Tuning a minibinder against a DUF7684 protein

The target is a DUF7684 domain-containing protein from Rubinisphaera: MRRISNATDFELWLSQLDSPFKFSSPFSGHEFTVMIVAADANISHIDRNSLSKELVRQGCRYAVCTGYDCSKWDDSIDIAFLETDPEFSPRDERLVMTTWHENESLNDVALFFRNNTSFDSFRAQHFLALVLGGDETMCNAVHSALRSSFR

The starting design is an 85-residue minibinder: QVSLSEDSREEAFEEANPELRPTQKAYQEFLKAKQKSDDGDSDFGNGFLKEFQKFKLGALREALKEILESNSSSSDYSSDDFDSN

The predicted pose of the binder on its target:
Amino acid sequence: MRRISNATDFELWLSQLDSPFKFSSPFSGHEFTVMIVAADANISHIDRNSLSKELVRQGCRYAVCTGYDCSKWDDSIDIAFLETDPEFSPRDERLVMTTWHENESLNDVALFFRNNTSFDSFRAQHFLALVLGGDETMCNAVHSALRSSFR
Amino acid sequence: QVSLSEDSREEAFEEANPELRPTQKAYQEFLKAKQKSDDGDSDFGNGFLKEFQKFKLGALREALKEILESNSSSSDYSSDDFDSN
Repeated sequence: MRRISNATDFELWLSQLDSPFKFSSPFSGHEFTVMIVAADANISHIDRNSLSKELVRQGCRYAVCTGYDCSKWDDSIDIAFLETDPEFSPRDERLVMTTWHENESLNDVALFFRNNTSFDSFRAQHFLALVLGGDETMCNAVHSALRSSFR
Repeated sequence: QVSLSEDSREEAFEEANPELRPTQKAYQEFLKAKQKSDDGDSDFGNGFLKEFQKFKLGALREALKEILESNSSSSDYSSDDFDSN
């Protein structure tokens, strides 16, 4: 996991993870926005659910999902959010937003991730891109899309 | 004993998806249009995404509650020896 921006008004980090996903937020307890690029077609629902719970627990407020089974990633994070309350009715002030993006380029998804993930009182300032599985070519493609969108 | 097991989470997920299907195409077209707009300004756009999110969360919540009630009742009284006949 490494920081790929030097801006003073936001942080941008990129990490590649393989199953089983071990996640630790780089943001020192700050809430954050995540872009999930699922580059492995064979991620189990167990590993997906485990990472989703950790993302929510560690402060994710917006998840932008793309790649393999991206609608299942969207759902998994939504369920992880609901499970933070015993009645599945967490407070609206704690809302976790999720979107899933099918048949969009990495550049388009990265642009959405940069520009469209603030809502209510939450201001997107801590950005994390997670590439799940894949190879160095995929990681480089995601990095390139982020550099283009975050200039 | 609280066991929203990984299979129960997956079941809730599968059960809720058909309820969302009629709006999924419109949702995907909206995402593509919003990204293209580059205005980044529209309260309508942010409002739509938030309303869709809350609708989806409501559907998932109801599915989860139904599965937990069903599994809790089955778990208390049913046994796996039902198949022994």

Two binder helices lie across the site. There the target offers a helix bearing H45, N49 and K53, another running through D74, D75, D78 and I79, a loop carrying F88, and a strand around W100. All structures and binding changes here come from computation, not from the lab.

Each step swaps binder residues in the current lead, initially the starting design. We begin with D7K and Q35Y. D7 only grazes the target's H45, while Q35 hydrogen-bonds to the target's D108 and rests against L111. Do these swaps leave binding intact?

Prediction: Yes, essentially untouched. K7 finds no lasting partner, and Y35 leans on the target's F112. Aromatic packing may offset the lost hydrogen bond and a few contacts that fade elsewhere. The lead stays.

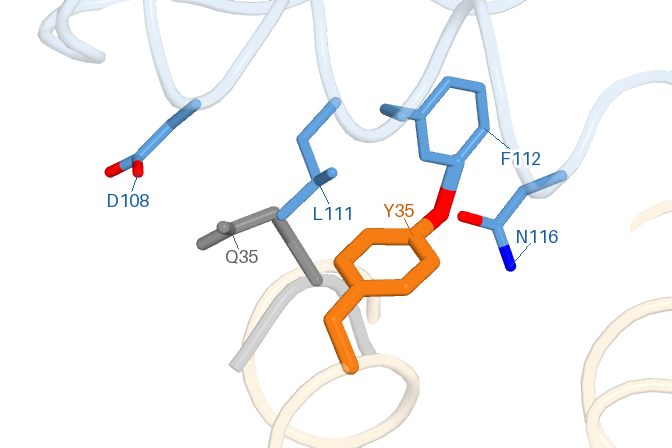
Q35Y near the target's D108, L111 and F112, with the old side chain gray, the new one orange and target residues blue. Throughout, dashed lines are the polar contacts of just the one model drawn; the discussion ignores those that don't recur across predictions.

Next come Y27H and K34R. Y27 sits against the target's T99 and W100 and hydrogen-bonds to the W100 backbone, while K34 touches the target's N116. Is this pair good or bad for binding?

Prediction: Neither, so the lead stands. H27 loses the hydrogen bond but still packs against W100, and R34 just brushes N116. A smaller ring may be enough at position 27.

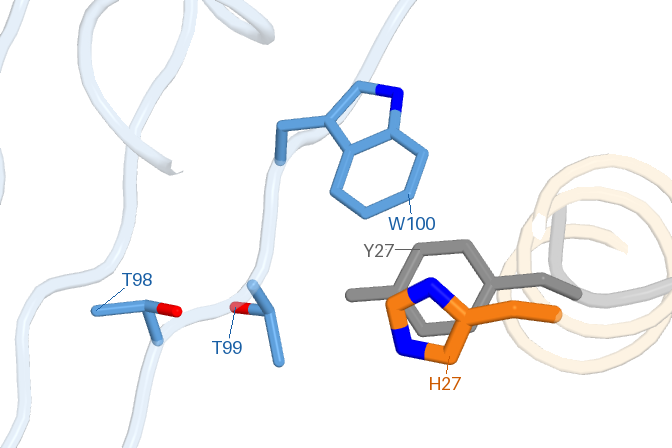
Y27H beside the target's T98, T99 and W100.

Now take Q53K. The binder's Q53 hydrogen-bonds to the target's D78, T98 and V96 backbone, and lies against M97. Is the variant a poorer binder than the current lead?

Prediction: No, an equivalent one, and it is not kept. The lysine forms salt bridges with the target's D74 and D78 and still bonds to T98. Burying a charge costs it its surrounding water, which may cancel the gain.

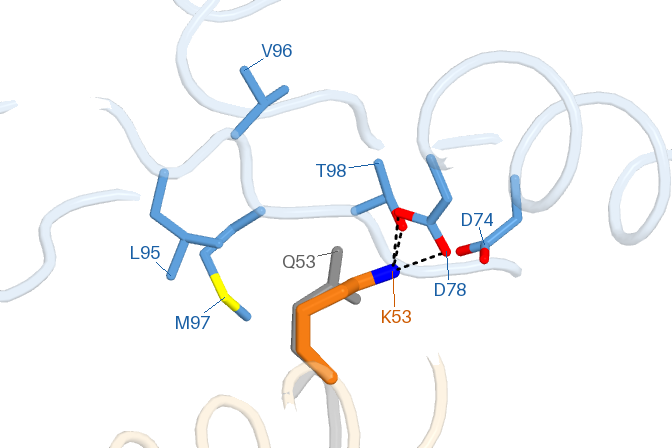
Q53K with the target's D74, D78, M97 and T98.

Q53N shortens that same glutamine, which spans the target's D78 and the V96 to T98 stretch. Could you tell me whether it improves affinity?

Prediction: No, affinity is steady, and Q53 stays. Asparagine no longer reaches D78 but bonds to the side chain and backbone of T98. Every residue tried here touches M97 and bonds to T98, which may be the position's main job.

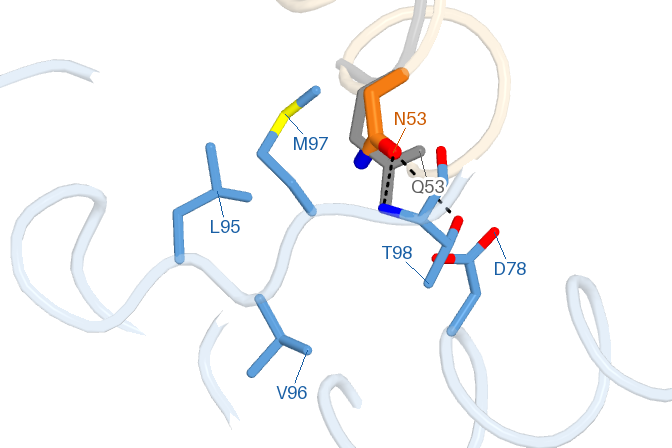
Q53N with the target's D78, V96, M97 and T98.

L64E puts a charge on the second helix, where leucine rests against the target's F88. Does binding survive?

Prediction: Yes, essentially unchanged, and the lead remains. Glutamate still lies against F88, presumably using the carbons of its stem. Some contacts of the binder's L4 and E6 lapse without evident cost.

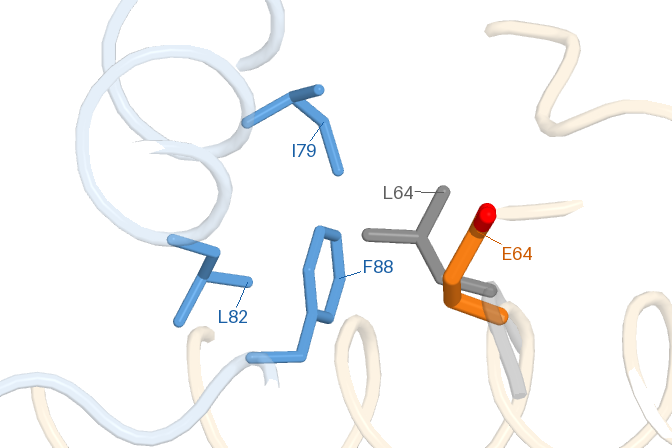
L64E near the target's I79, L82 and F88.

One turn along, L68K replaces another leucine that touches the target's F88. Good or bad for binding?

Prediction: Neither good nor bad, so L68 stays. Lysine keeps the F88 contact and adds a hydrogen bond to the target's P86 backbone. Such a bond probably gains little if water can supply the same thing.

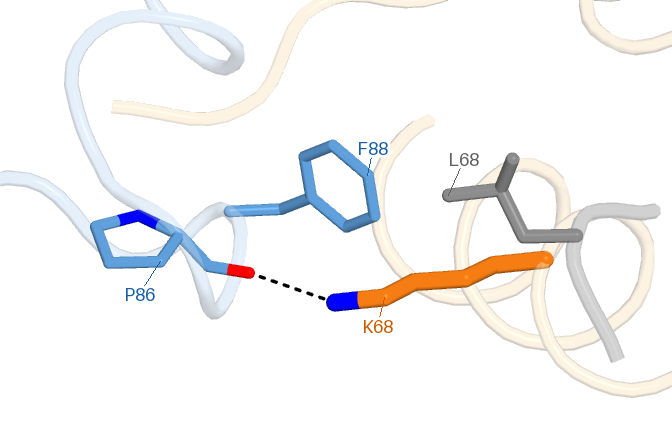
L68K beside the target's P86 and F88.

K54M removes the charge from a binder lysine that forms a salt bridge with the target's D92. Does that make a poorer binder?

Prediction: No, an equivalent binder, and the lead is unchanged. Methionine settles against the target's L95 instead. The salt bridge is either worth little or repaid by this hydrophobic contact.

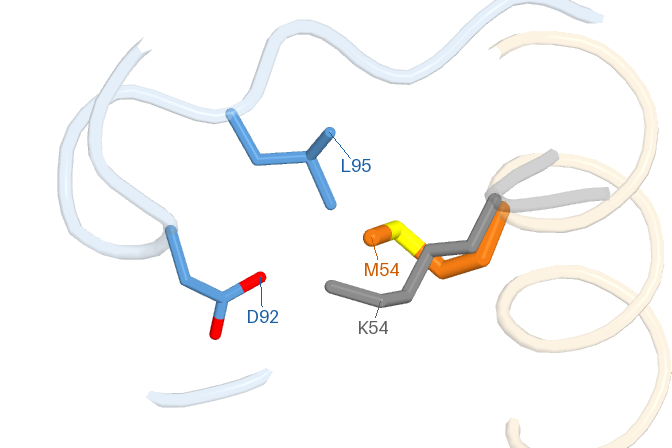
K54M with the target's D92 and L95.

L68I returns to the leucine beside the target's F88, moving its branch point closer to the backbone. Would you expect affinity to improve?

Prediction: No, it holds steady, and the swap is dropped. Isoleucine meets F88 as leucine does, suggesting that this contact does not demand a precise shape.

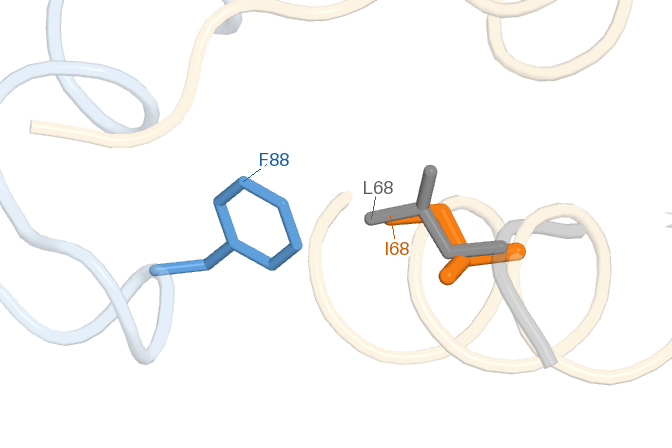
L68I beside the target's F88.

Consider R9K with L68V. R9 packs against the target's N49, K53 and I79, hydrogen-bonds to N49 and the S76 backbone, and forms a salt bridge with E83. L68 touches the target's F88. Do the swaps leave binding intact?

Prediction: Yes, with no real change, so the lead stands. K9 gives up the hydrogen bonds but retains I79 and E83, and V68 still reaches F88. The binder's D7 also picks up a bond to the target's H45. Arginine's hydrogen bonds look dispensable in this setting.

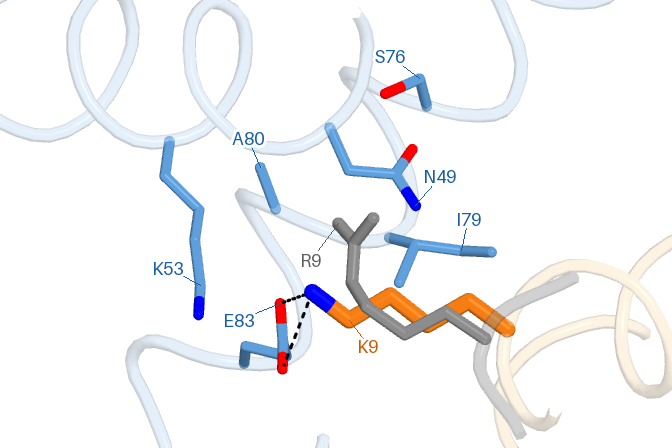
R9K among the target's N49, K53, S76, I79 and E83.

K65H alters another binder residue lying against the target's F88. Is it good or bad for binding?

Prediction: Neither, and K65 stays. Histidine keeps that contact and hydrogen-bonds to the target's E87 backbone. As at position 68, an extra bond to this loop seems to buy little.

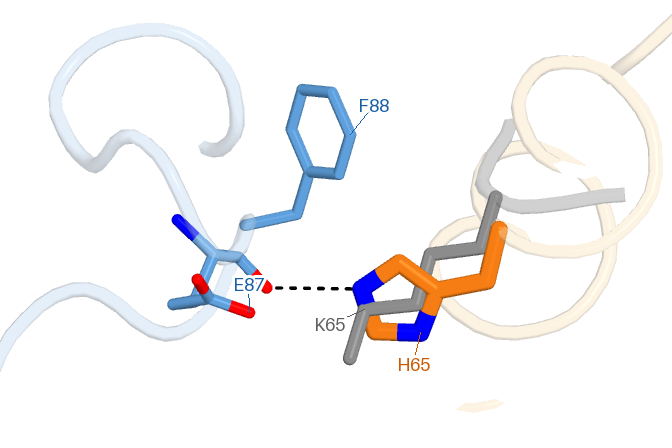
K65H beside the target's E87 and F88.

Now try E14L with K56N. E14 has no regular partner on the target. K56 forms salt bridges with the target's D74, D75 and D78 and lies against W100. Is this variant a poorer binder than the current lead?

Prediction: Yes, far poorer, and it is discarded. The complex cannot be modelled with confidence, so there are no new contacts to read. The likely cause is that short, neutral asparagine cannot satisfy the cluster of aspartates, although E14L may contribute.

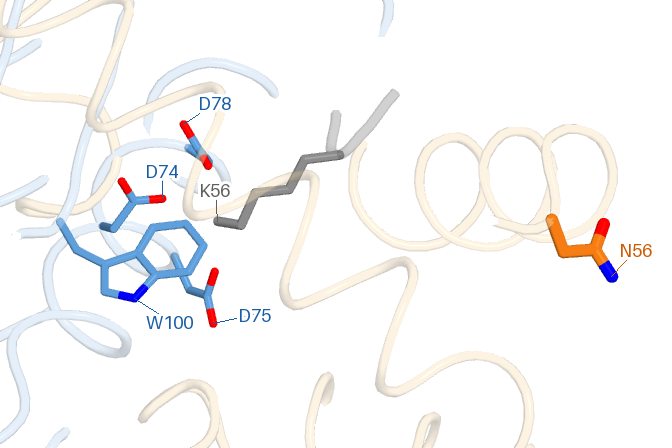
K56N laid onto the earlier design's pose, with the target's D74, D75, D78 and W100.

The next pair is E6D and L60I. E6 touches the target's I46, hydrogen-bonds to N49 and forms a salt bridge with the target's K53. L60 rests on the target's D78 and I79. Can you tell whether affinity improves?

Prediction: No, affinity is steady, and neither swap is kept. D6 loses the salt bridge but holds I46 and N49 and adds H45. I60 keeps its neighbors and reaches L82. These small rearrangements appear to balance out.

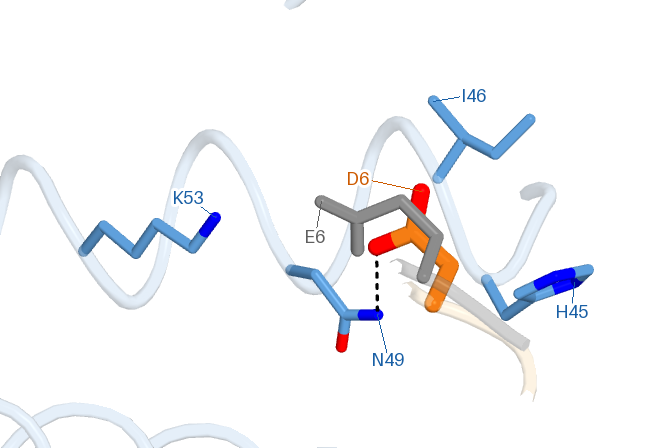
E6D with the target's H45, I46, N49 and K53.

E6K reverses the charge of that glutamate, which faces the target's I46, N49 and K53. Is binding left intact?

Prediction: Yes, essentially untouched, and the lead stays. Lysine abandons those partners and rests on the target's H45. The contacts of E6, salt bridge included, therefore seem to contribute little.

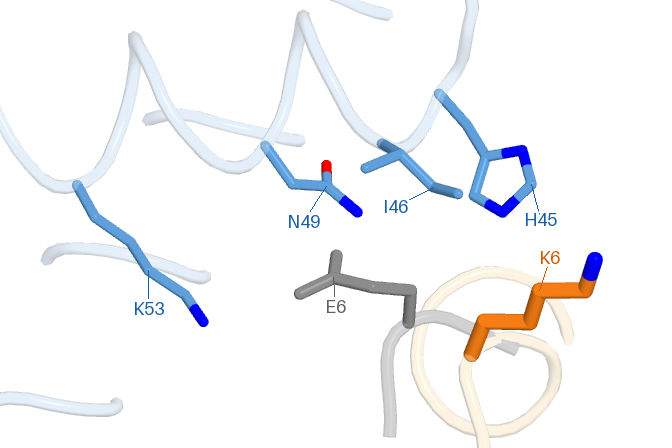
E6K with the target's H45, I46, N49 and K53.

Next are E14V and L57Q. E14 makes no lasting contact, while L57 nestles against the target's D78, F81 and L82. Good or bad for binding?

Prediction: Neither, so the lead is unchanged. V14 also has no partner. Q57 loses L82 but hydrogen-bonds to the target's D78 and V96 backbone, perhaps compensating for the lost packing. Since position 14 accepts a hydrophobic residue here, suspicion for the earlier predicted collapse falls further on K56N.

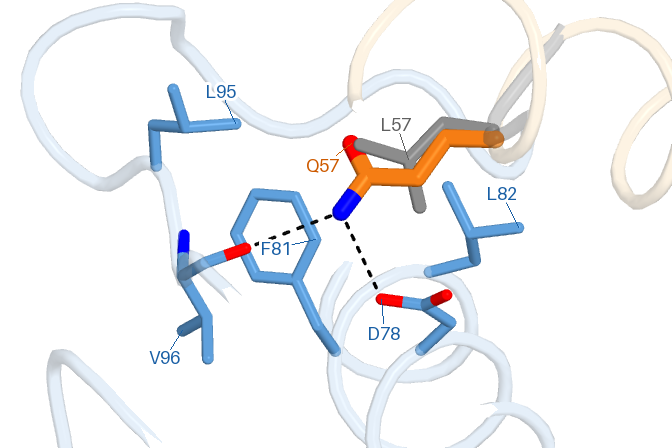
L57Q with the target's D78, F81, L82 and V96.

F13I replaces an aromatic ring on the first helix that lies against the target's K72 and D75. Is the variant a poorer binder than the current lead?

Prediction: No, it is a better binder, and it becomes the current lead. Isoleucine leaves K72, keeps D75 and gains the target's I79. A compact, branched side chain probably fits this hydrophobic spot better than a broad ring beside charged residues.

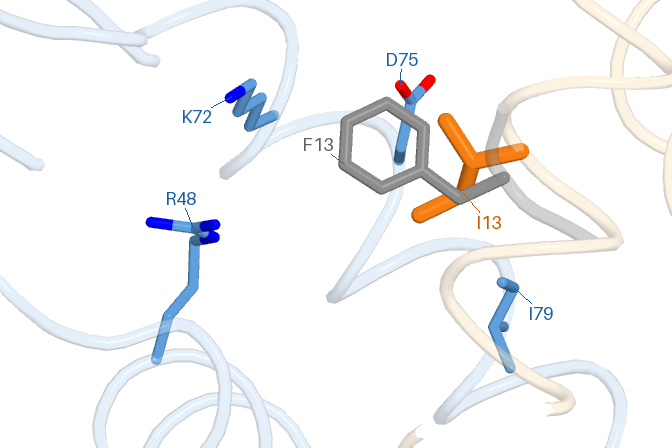
F13I with the target's K72, D75 and I79.

With I13 in place, we try E6D and G45V. E6 still meets the target's I46, N49 and K53, and the binder's G45, in the second helix, has no regular contact. Could you say whether affinity improves?

Prediction: Yes, it improves, and both swaps pass into the current lead. D6 keeps I46 and N49 without the salt bridge, V45 only grazes the target's N116, and the binder's L64 now reaches the target's L82. These contacts do not clearly explain the gain. Replacing a flexible glycine may steady the helix, and E6D brought no predicted gain alongside L60I, but neither swap is tested alone.

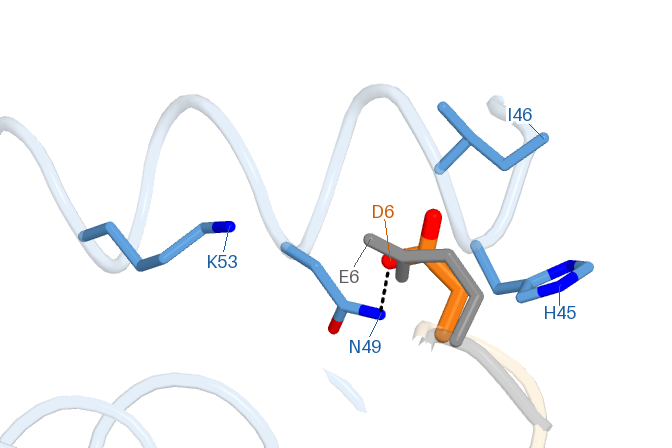
E6D shown against the target's H45, I46, N49 and K53.

Now consider R9M with Y27F. R9 packs against the target's N49, K53 and I79 and forms a salt bridge with E83. Y27 rests on the target's W100 and hydrogen-bonds to its backbone. Do these swaps leave binding intact?

Prediction: No, they impair it severely, and the lead stands. M9 keeps the packing but loses E83. F27 has no lasting contact, and the binder's Q28 and L31 lose hold of the target's E102 and H101, respectively. The tolerated K9 and H27 each preserved something missing here, the salt bridge and the W100 packing. Either loss, or both, could be responsible.

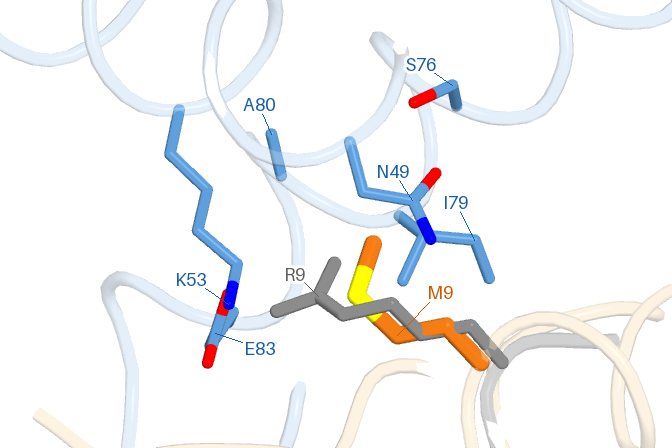
R9M among the target's N49, K53, I79 and E83.

The best design carries E6D, F13I and G45V. It has a confidently modelled interface and is predicted to bind far better than the start: QVSLSDDSREEAIEEANPELRPTQKAYQEFLKAKQKSDDGDSDFVNGFLKEFQKFKLGALREALKEILESNSSSSDYSSDDFDSN

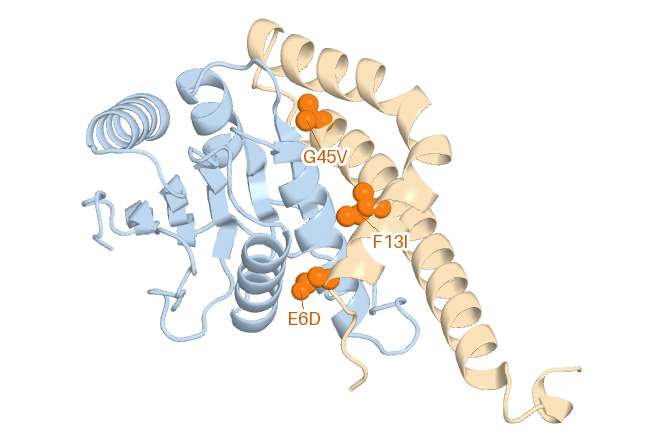
The final complex, with the target pale blue, the binder pale orange and side chains that differ from the start as orange spheres.

So what does this target want? The predictions favor a long, positive side chain at binder position 56, facing the target's D74, D75 and D78, and a compact hydrophobic one at 13, against I79. They also favor a positive residue at 9 to pair with the target's E83, and a polar ring at 27 that stays against W100. The evidence for 9, 27 and 56 comes from paired swaps, as does that for keeping D6 and V45 together.

Binder position 53 accepts several polar side chains that bond to the target's T98, and 57 takes leucine or glutamine. Positions 64, 65 and 68 tolerate varied residues so far as tested, all of which keep touching the target's F88.

The predictions argue against shortening and neutralizing K56, and against stripping the polar groups from positions 9 and 27 together. Nor do they reward simply adding salt bridges or hydrogen bonds: the one gain traceable to a single swap comes with a change in hydrophobic packing.